# Nanobody edits against a carboxypeptidase-like regulatory domain-containing protein

The target is a carboxypeptidase-like regulatory domain-containing protein from Chromatiaceae, possibly just one domain of it.

Target sequence: QPPVPLPDPSTARRLPGQSSLGVPHISGGIGASEREAMEQVKDQYNLRLLFAVAGSGSYLSNIRVEIQDAAGPTLLTTVTVGPWFYANLTPGDYELRVEHAGRIQVRQVRVPPSGALSEAFYWPAL

Starting nanobody, numbered sequentially along the chain: QVQLVESGGGLVQAEGSLRLSCLVSGDVFSDAFLGWYRQAPGKQREFVARILASGSTYYADSVRGRFTISKDNSKKTLYLQMGSLQPEDTAVYYCRLTLFGVYWGQGTQVTVSS

Structure prediction before any mutation:
């Protein structure tokens, strides 16, 4: 399946009313000390994502992440700097879009009113 | 180089119907968030309807029950079926696509006369 050509980010336009607040989020986890640091703060985040190669489980970084509130105004678009990504979202339904090497995965999730949701995304080896 | 082209607007009497279309260029249609927004004179652009990549639909309270959003992935076209139109629905209607960035169409005018 060929990679999907992605739109040039320089042509993106900011939506009126799309997001009035920033979404707290972090990414990282390349090395053990970075993973320890993220473990210490993970309870501040109710969405936790992991990105890896299918089969081998090798961790992936530089994942484009876009999170769209299903009914509300929240939109987050960012690029991860490691295999772990945490965000703090208002509870509700969201569509997650993640991309690695031109391959996009989309998943509908419900962020709970308490606790956290953990999701993993896997890509075939390059 | 995503481009969105709306069509189907026009003048219609109250209680009438219109169907708006938005043709999307490129091969990104099926993975995108798609929606309709509108802007009446002197007002801010407001959300009308959204269809997620999954196909799930959401509507503003003011149009729920009267408008239906749908899409056809093979034709790369987003639709808005508008029924029971009222003068308050008069606005420029915009197609929006979100895929690692936000893209807008040029808009199509809908005018509902009493």
């Amino acid at each position: 399946q060929p990679p999907v050509p992605l739109p040039d980010p320089s042509t993106a336009r900011r939506l009126p009313g799309q997001s009035s607040l920033g979404v707290p989020h972090i990414s990282g986890g390349i090395g053990a000390s970075e993973r320890e640091a993220m473990e210490q703060v993970k309870d501040q985040y109710n969405l936790r994502l992991l990105f890896a190669v299918a089969g081998s489980g090798s961790y992936l970084s530089n994942i484009r992440v876009e999170i769209q509130d299903a009914a509300g105004p929240t939109l987050l678009t960012t690029v991860t700097v490691g295999p772990w990504f945490y965000a703090n979202l208002t509870p509700g339904d969201y569509e997650l879009r993640v991309e690695h090497a031109g391959r996009i995965q989309v998943r509908q999730v419900r962020v709970p009113p308490s606790g956290a949701l953990s999701e993993a995304f896997y890509w075939p080896a390059l | 180089q995503v481009q969105l082209v709306e069509s189907g607007g026009g003048l219609v009497q109250a209680e009438g119907s219109l169907r708006l279309s938005c043709l999307v260029s490129g091969d990104v249609f099926s993975d995108a968030f798609l929606g309709w927004y509108r802007q009446a004179p002197g007002k801010q652009r407001e959300f009308v309807a959204r269809i997620l990549a999954s196909g799930s639909t959401y509507y503003a309270d003011s149009v729920r029950g009267r408008f239906t959003i749908s899409k056809d992935n093979s034709k790369k076209t987003l639709y808005l079926q508008m029924g029971s139109l009222q003068p308050e629905d008069t606005a420029v209607y915009y197609c929006r696509l979100t895929l690692f960035g936000v893209y807008w169409g040029q808009g199509t005018q809908v005018t509902v006369s009493s």

Nothing here has been measured; all structures and effects on binding are computed predictions.

## D31Y and V102I

Together, D31Y and V102I boost predicted affinity, and this mutant becomes the working design. In CDR1, Asp31 made a backbone hydrogen bond to target Arg97; Tyr31 instead lies against target Val4 and Ile104 and hydrogen-bonds to Gln1. In CDR3, Ile102 keeps the backbone pairing with target Arg13 and also reaches Leu75. Both plausibly bury more nonpolar surface, but their contributions cannot be separated.

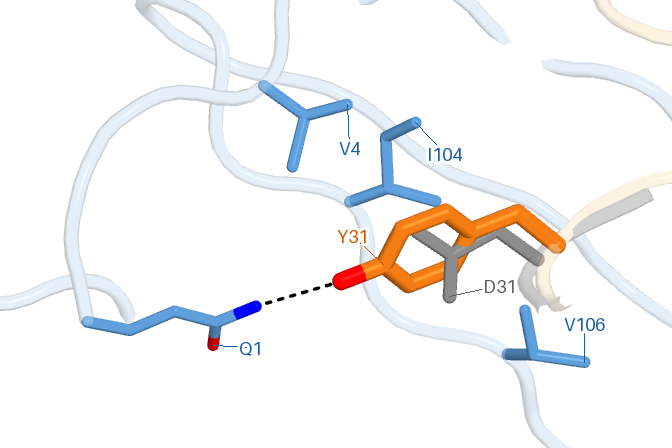
D31Y, with the old side chain gray, the new one orange, and target Gln1, Val4, Ile104 and Val106 blue. Throughout, dashed lines are the polar contacts of just the one model drawn; the text follows the consensus of the predictions, so the two can differ.

## R50L

The predicted outcome of R50L is a large loss of binding. Arg50, in CDR2, hydrogen-bonds to the backbone of the target loop at Ala71 and Gly72. Leucine's side chain cannot donate such bonds, which may be why the mutant has no reliable placement on the target.

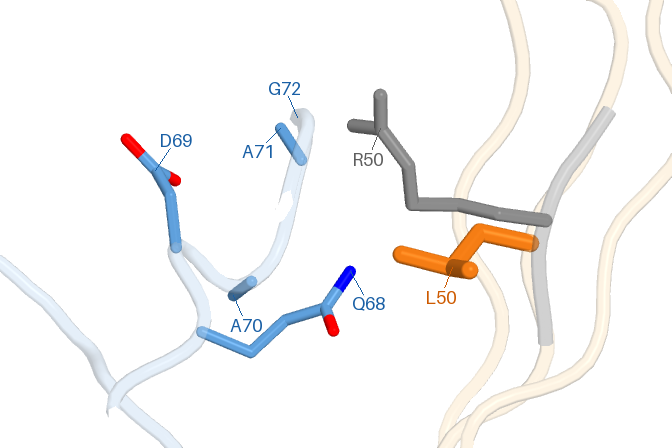
R50L beside the target segment from Gln68 to Gly72.

## S54E and Y58R

The mutant with S54E and Y58R, both in CDR2, is a weaker predicted binder than the working design. Glu54 still meets target Gln108 but loses the backbone hydrogen bond to Glu95, perhaps through repulsion between the carboxylates. Arg58 only grazes target Ala70, whereas the tyrosine covered Ala70 and Ala71. Either edit could be responsible.

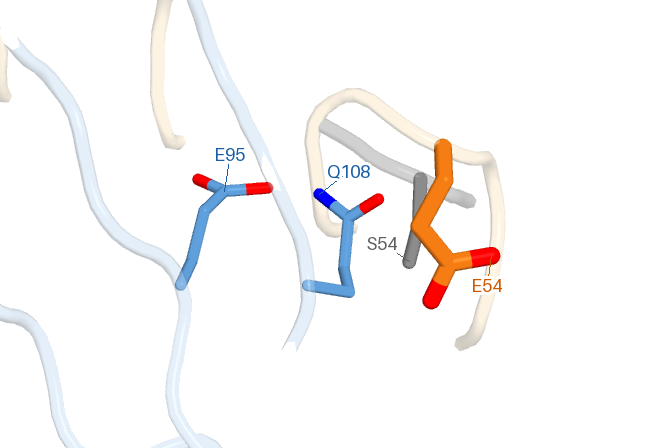
S54E with target Glu95 and Gln108.

## S54A

With S54A alone, the complex is likely tighter, and the edit is carried forward. Ala54 preserves both the backbone bond to target Glu95 and the contact with Gln108, so the serine hydroxyl appears dispensable. The binder's Leu52 also gains contact with Glu95, hinting that CDR2 settles more snugly against that strand.

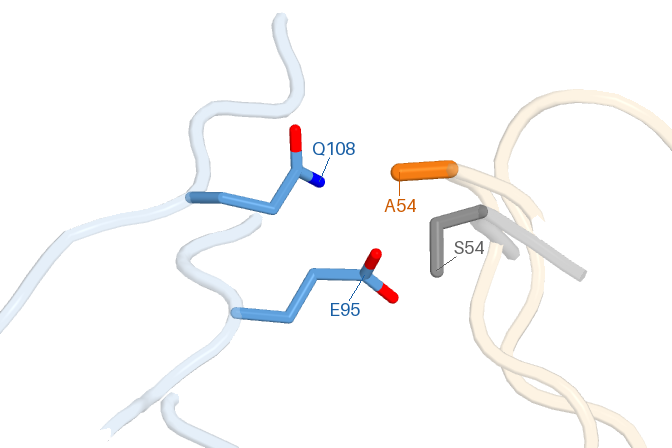
S54A with target Glu95 and Gln108.

## R50K and Y103P

Relative to the working design, R50K with Y103P makes the predicted interaction much weaker, with no dependable binding geometry. Lysine keeps the charge, but lacks the branched guanidinium through which Arg50 can bridge the backbone of target Ala70 and Ala71. Proline removes the CDR3 ring that rested on target Pro7 and constrains the binder's backbone. Either change might suffice.

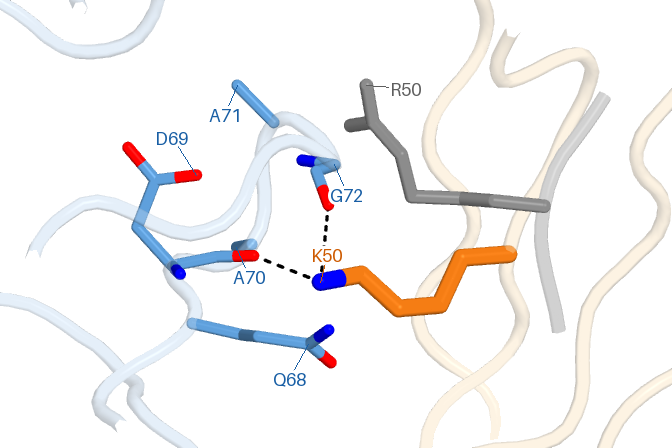
R50K beside the target segment from Gln68 to Gly72.

## Y58D

In silico, affinity declines with Y58D. The short, charged aspartate merely brushes target Ala71, where the tyrosine offered a broad face to both Ala70 and Ala71. The binder's Phe100 also loses contact with target Thr77. As with the arginine earlier, a charged group seems a poor cover for these methyl groups.

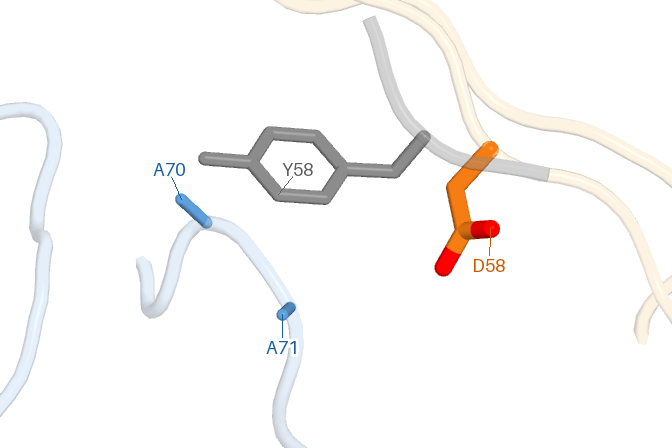
Y58D with target Ala70 and Ala71.

## F100V

The F100V edit severely compromises predicted affinity. Phe100, in CDR3, nestles among target Leu6, Thr77, Ile104 and the strand segments Arg64–Glu66 and Arg97–Glu99, while its backbone hydrogen-bonds to Glu66. Valine is hydrophobic but probably too short to fill this site, and no convincing complex emerges.

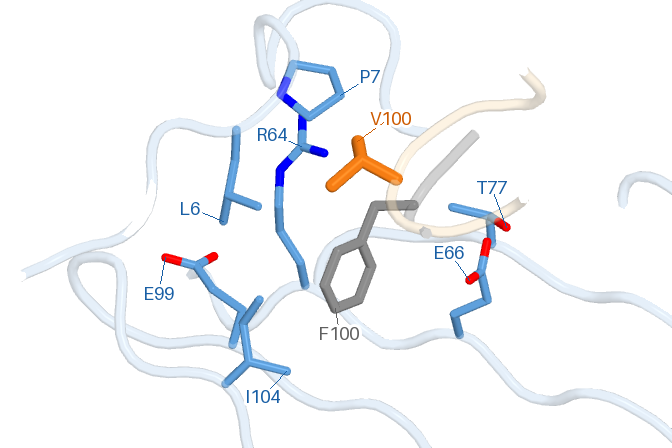
F100V laid onto the earlier design's pose, with target Leu6, Arg64, Glu66, Glu99 and Ile104 among the residues drawn.

## F100E

The computed outcome of F100E is a heavy loss of binding, leaving the binder's position uncertain. Although the site includes target Arg64 and Arg97, it also includes Glu66 and Glu99. A carboxylate would be costly to bury beside those acids and cannot reproduce the ring's nonpolar contacts.

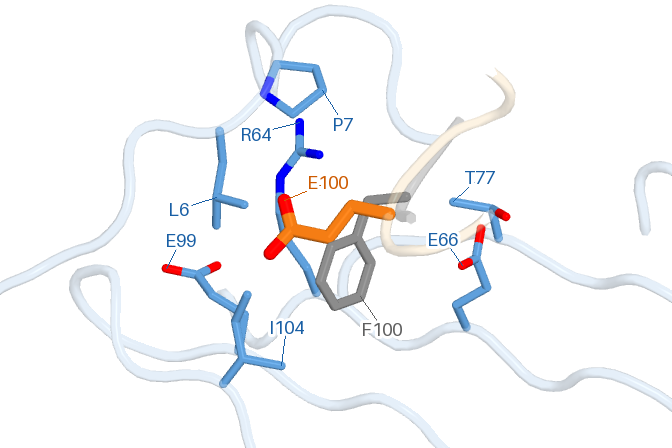
F100E laid onto the earlier design's pose, near target Arg64, Glu66, Glu99 and Ile104.

## F33S

The F33S mutant is a stronger predicted binder and becomes the working design. In CDR1, Phe33 leaned against target Gln68; Ser33 hydrogen-bonds to it instead. A small polar partner may suit that amide better than a bulky ring. The gain comes even though the binder's Arg50 loses its bond to target Ala71 and Phe100 loses contact with Thr77.

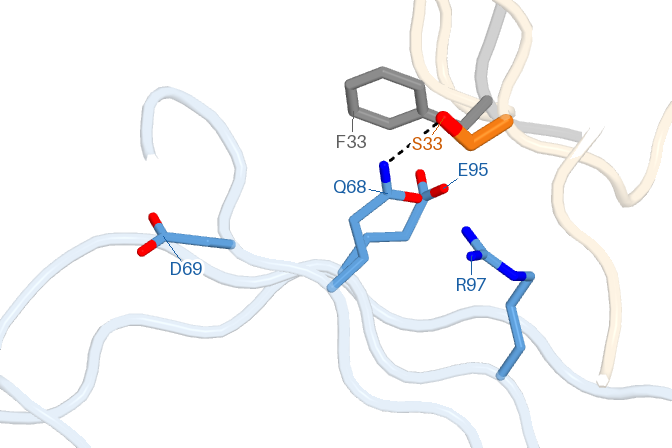
F33S with target Gln68, Asp69, Glu95 and Arg97.

## F100Y

The complex bearing F100Y is likely far looser than that of the working design, and cannot be modelled with confidence. Tyrosine adds only a hydroxyl to the ring enclosed by the target's Arg64–Glu66 and Arg97–Glu99 strands. The site may have no room for it, or no suitable hydrogen-bonding partner, so aromaticity alone seems insufficient.

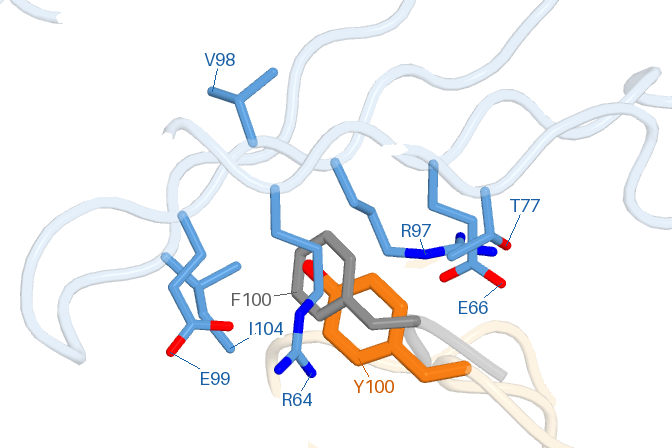
F100Y with target residues including Arg64, Glu66, Arg97, Glu99 and Ile104.

## S33L and L99N

Combining S33L and L99N makes the predicted interaction much weaker, and the binder finds no well-defined orientation. Leu33 cannot make the serine's side-chain hydrogen bond to target Gln68. In CDR3, Leu99 touched target Ile104 and made a backbone bond to Glu66; asparagine is a poorer match for that isoleucine. The damage cannot be assigned to either edit alone.

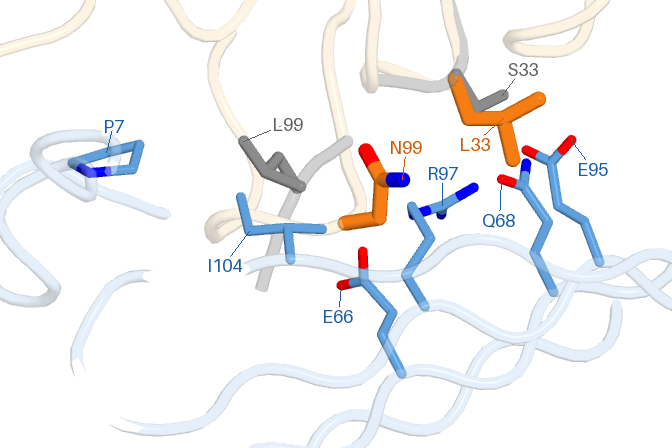
L99N and S33L laid onto the earlier design's pose, near target Glu66, Gln68, Arg97 and Ile104.

## T98I

Computed affinity with T98I is on par with the working design, which keeps its threonine. Both residues sit against target Leu75 from this CDR3 position. Their shared β-branched shape may be enough, with the hydroxyl unnecessary and the extra hydrocarbon finding no new partner.

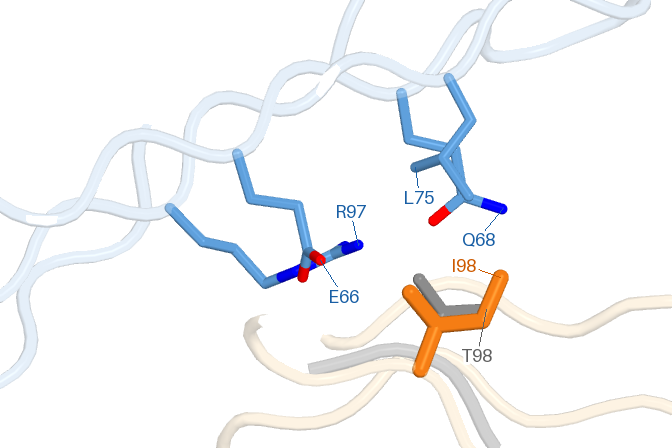
T98I with target Glu66, Gln68, Leu75 and Arg97.

## Y103R

The Y103R edit compromises predicted affinity. Tyr103 lies along the target's N-terminal stretch, touching Pro7 and Ala12 and hydrogen-bonding to the Asp8 backbone. Arg103 makes no lasting contact, and the binder's Arg50 also loses its bond to target Ala70. A flat ring probably fits this proline-rich surface better than a flexible, charged chain.

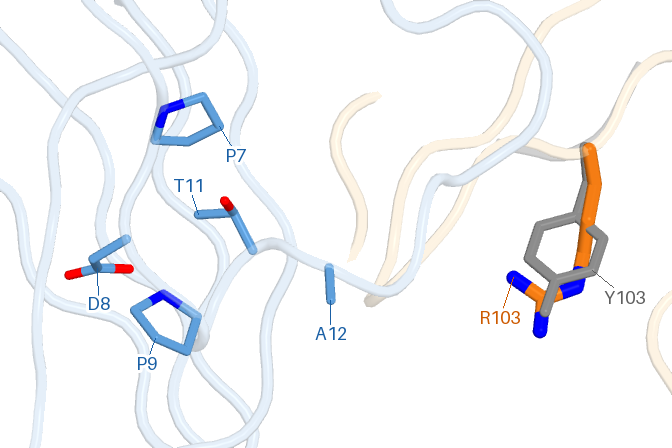
Y103R with target Pro7, Asp8, Pro9, Thr11 and Ala12.

## A54N

The predicted outcome of A54N is no real change in binding, so alanine stays. Asn54 retains the backbone bond to target Glu95 and the contact with Gln108, while the binder's Ser33 shifts from hydrogen-bonding with target Gln68 to simply touching it. Since asparagine does as well as alanine, small size or hydrophobicity alone cannot explain the earlier gain over serine.

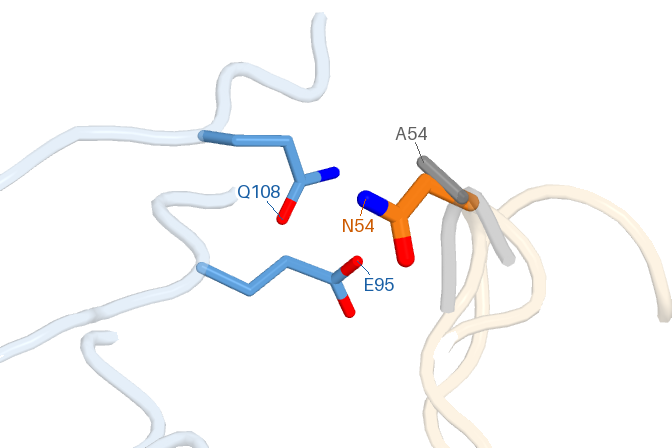
A54N with target Glu95 and Gln108.

## T98P

The T98P mutant is a far weaker predicted binder, with no trustworthy docked arrangement. Because isoleucine was tolerated against target Leu75, losing the hydroxyl is an unlikely cause. More probably, proline's restricted backbone and missing amide hydrogen distort the stretch of CDR3 that presents Leu99 and Phe100.

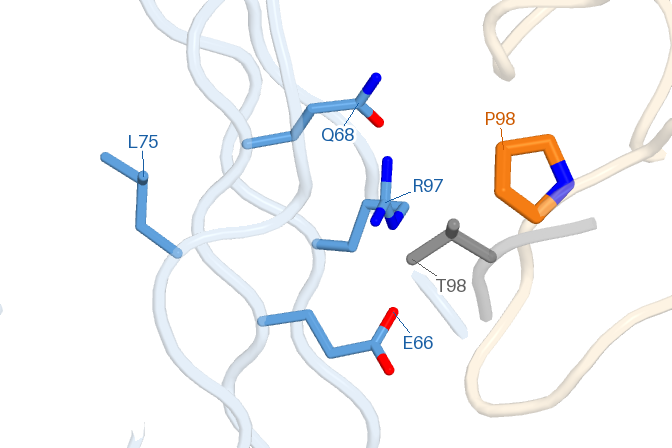
T98P with target Glu66, Gln68, Leu75 and Arg97.

## L52F and Y103N

With L52F and Y103N, the complex is likely looser. In CDR2, Phe52 keeps the leucine's contacts with target Ala70 and Glu95 and adds Gln68. The binder's Ser56 gains a hydrogen bond to target Gln108 and Phe100 regains Thr77, while Tyr58 loses Ala71. Asn103, however, makes none of the tyrosine's contacts with target Pro7, Asp8 and Ala12. That loss is the likelier cause, though this pair cannot establish it.

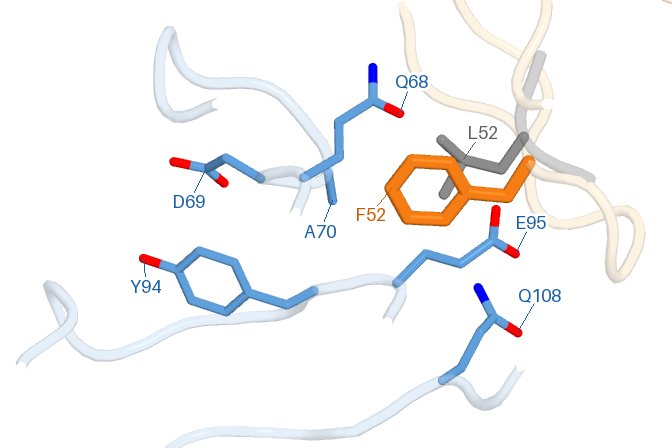
L52F with target residues including Gln68, Ala70, Glu95 and Gln108.

## F100N

Relative to the working design, F100N makes the modelled interaction far weaker, and no credible complex forms. Asparagine is uncharged, but small and polar, so it would probably leave a gap by target Leu6 and Ile104. With valine, glutamate and tyrosine faring similarly, the site appears to select for both shape and nonpolar character.

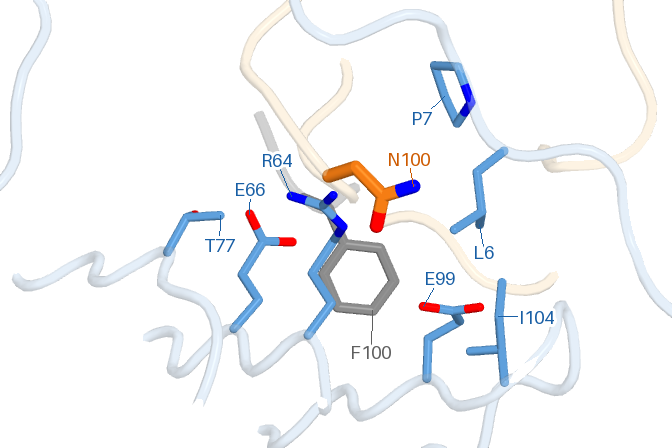
F100N laid onto the earlier design's pose, near target Leu6, Arg64, Glu66, Glu99 and Ile104.

## L52F

In silico, L52F alone leaves affinity level with the working design, and it is not adopted. The ring again reaches target Gln68, with the same gains at binder Ser56 and Phe100 and the same loss at Tyr58, which may offset one another. This points to Y103N as the source of the double mutant's decline.

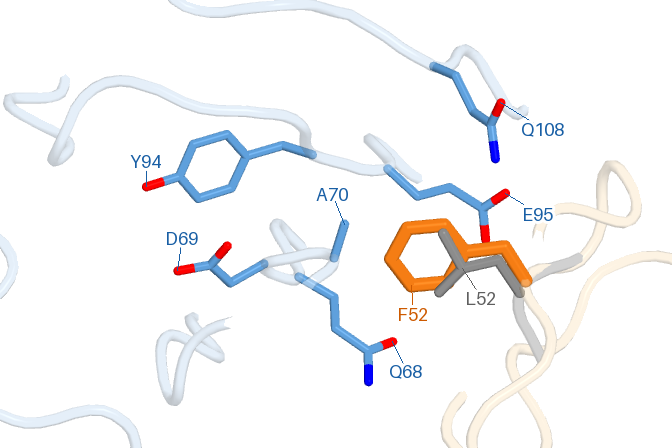
L52F alone, with target residues including Gln68, Ala70, Glu95 and Gln108.

## The resulting design

The best design overall carries D31Y, F33S, S54A and V102I. It is predicted to bind far better than the starting nanobody, with a confidently modelled interface.

Final sequence: QVQLVESGGGLVQAEGSLRLSCLVSGDVFSYASLGWYRQAPGKQREFVARILAAGSTYYADSVRGRFTISKDNSKKTLYLQMGSLQPEDTAVYYCRLTLFGIYWGQGTQVTVSS

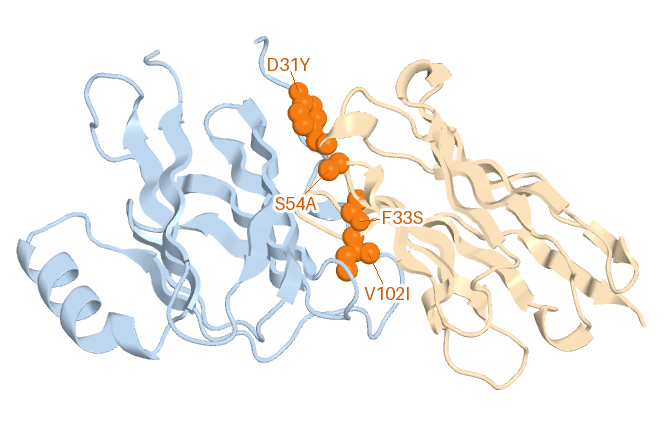
The whole final complex, with the target pale blue, the binder pale orange and the side chains that differ from the start as orange spheres.

## What this target wants from a binder

The predictions favor phenylalanine at binder position 100 above all, set between the target's Arg64–Glu66 and Arg97–Glu99 strands, with the backbone of binder residues 99–101 hydrogen-bonded to target Glu66. They also favor Arg50 for bonding to the backbone of the target's Ala70 loop, Tyr58 for covering its alanines, and Tyr103 against target Pro7 and Ala12.

Around these anchors, they favor a small polar serine at 33 facing target Gln68, and alanine or asparagine at 54, with its backbone bond to Glu95 intact. Tyr31 and Ile102, tested only together, add nonpolar contact with the target's Val4–Ile104 patch and Leu75, respectively. Position 52 accepts leucine or phenylalanine, and position 98 threonine or isoleucine.

The predictions argue against replacing Phe100, even with tyrosine, and against removing Arg50, putting proline at 98, or exchanging Tyr58 or Tyr103 for charged or small polar residues. Glu54, Leu33 and Asn99 are suspect too, though each appeared only alongside another edit.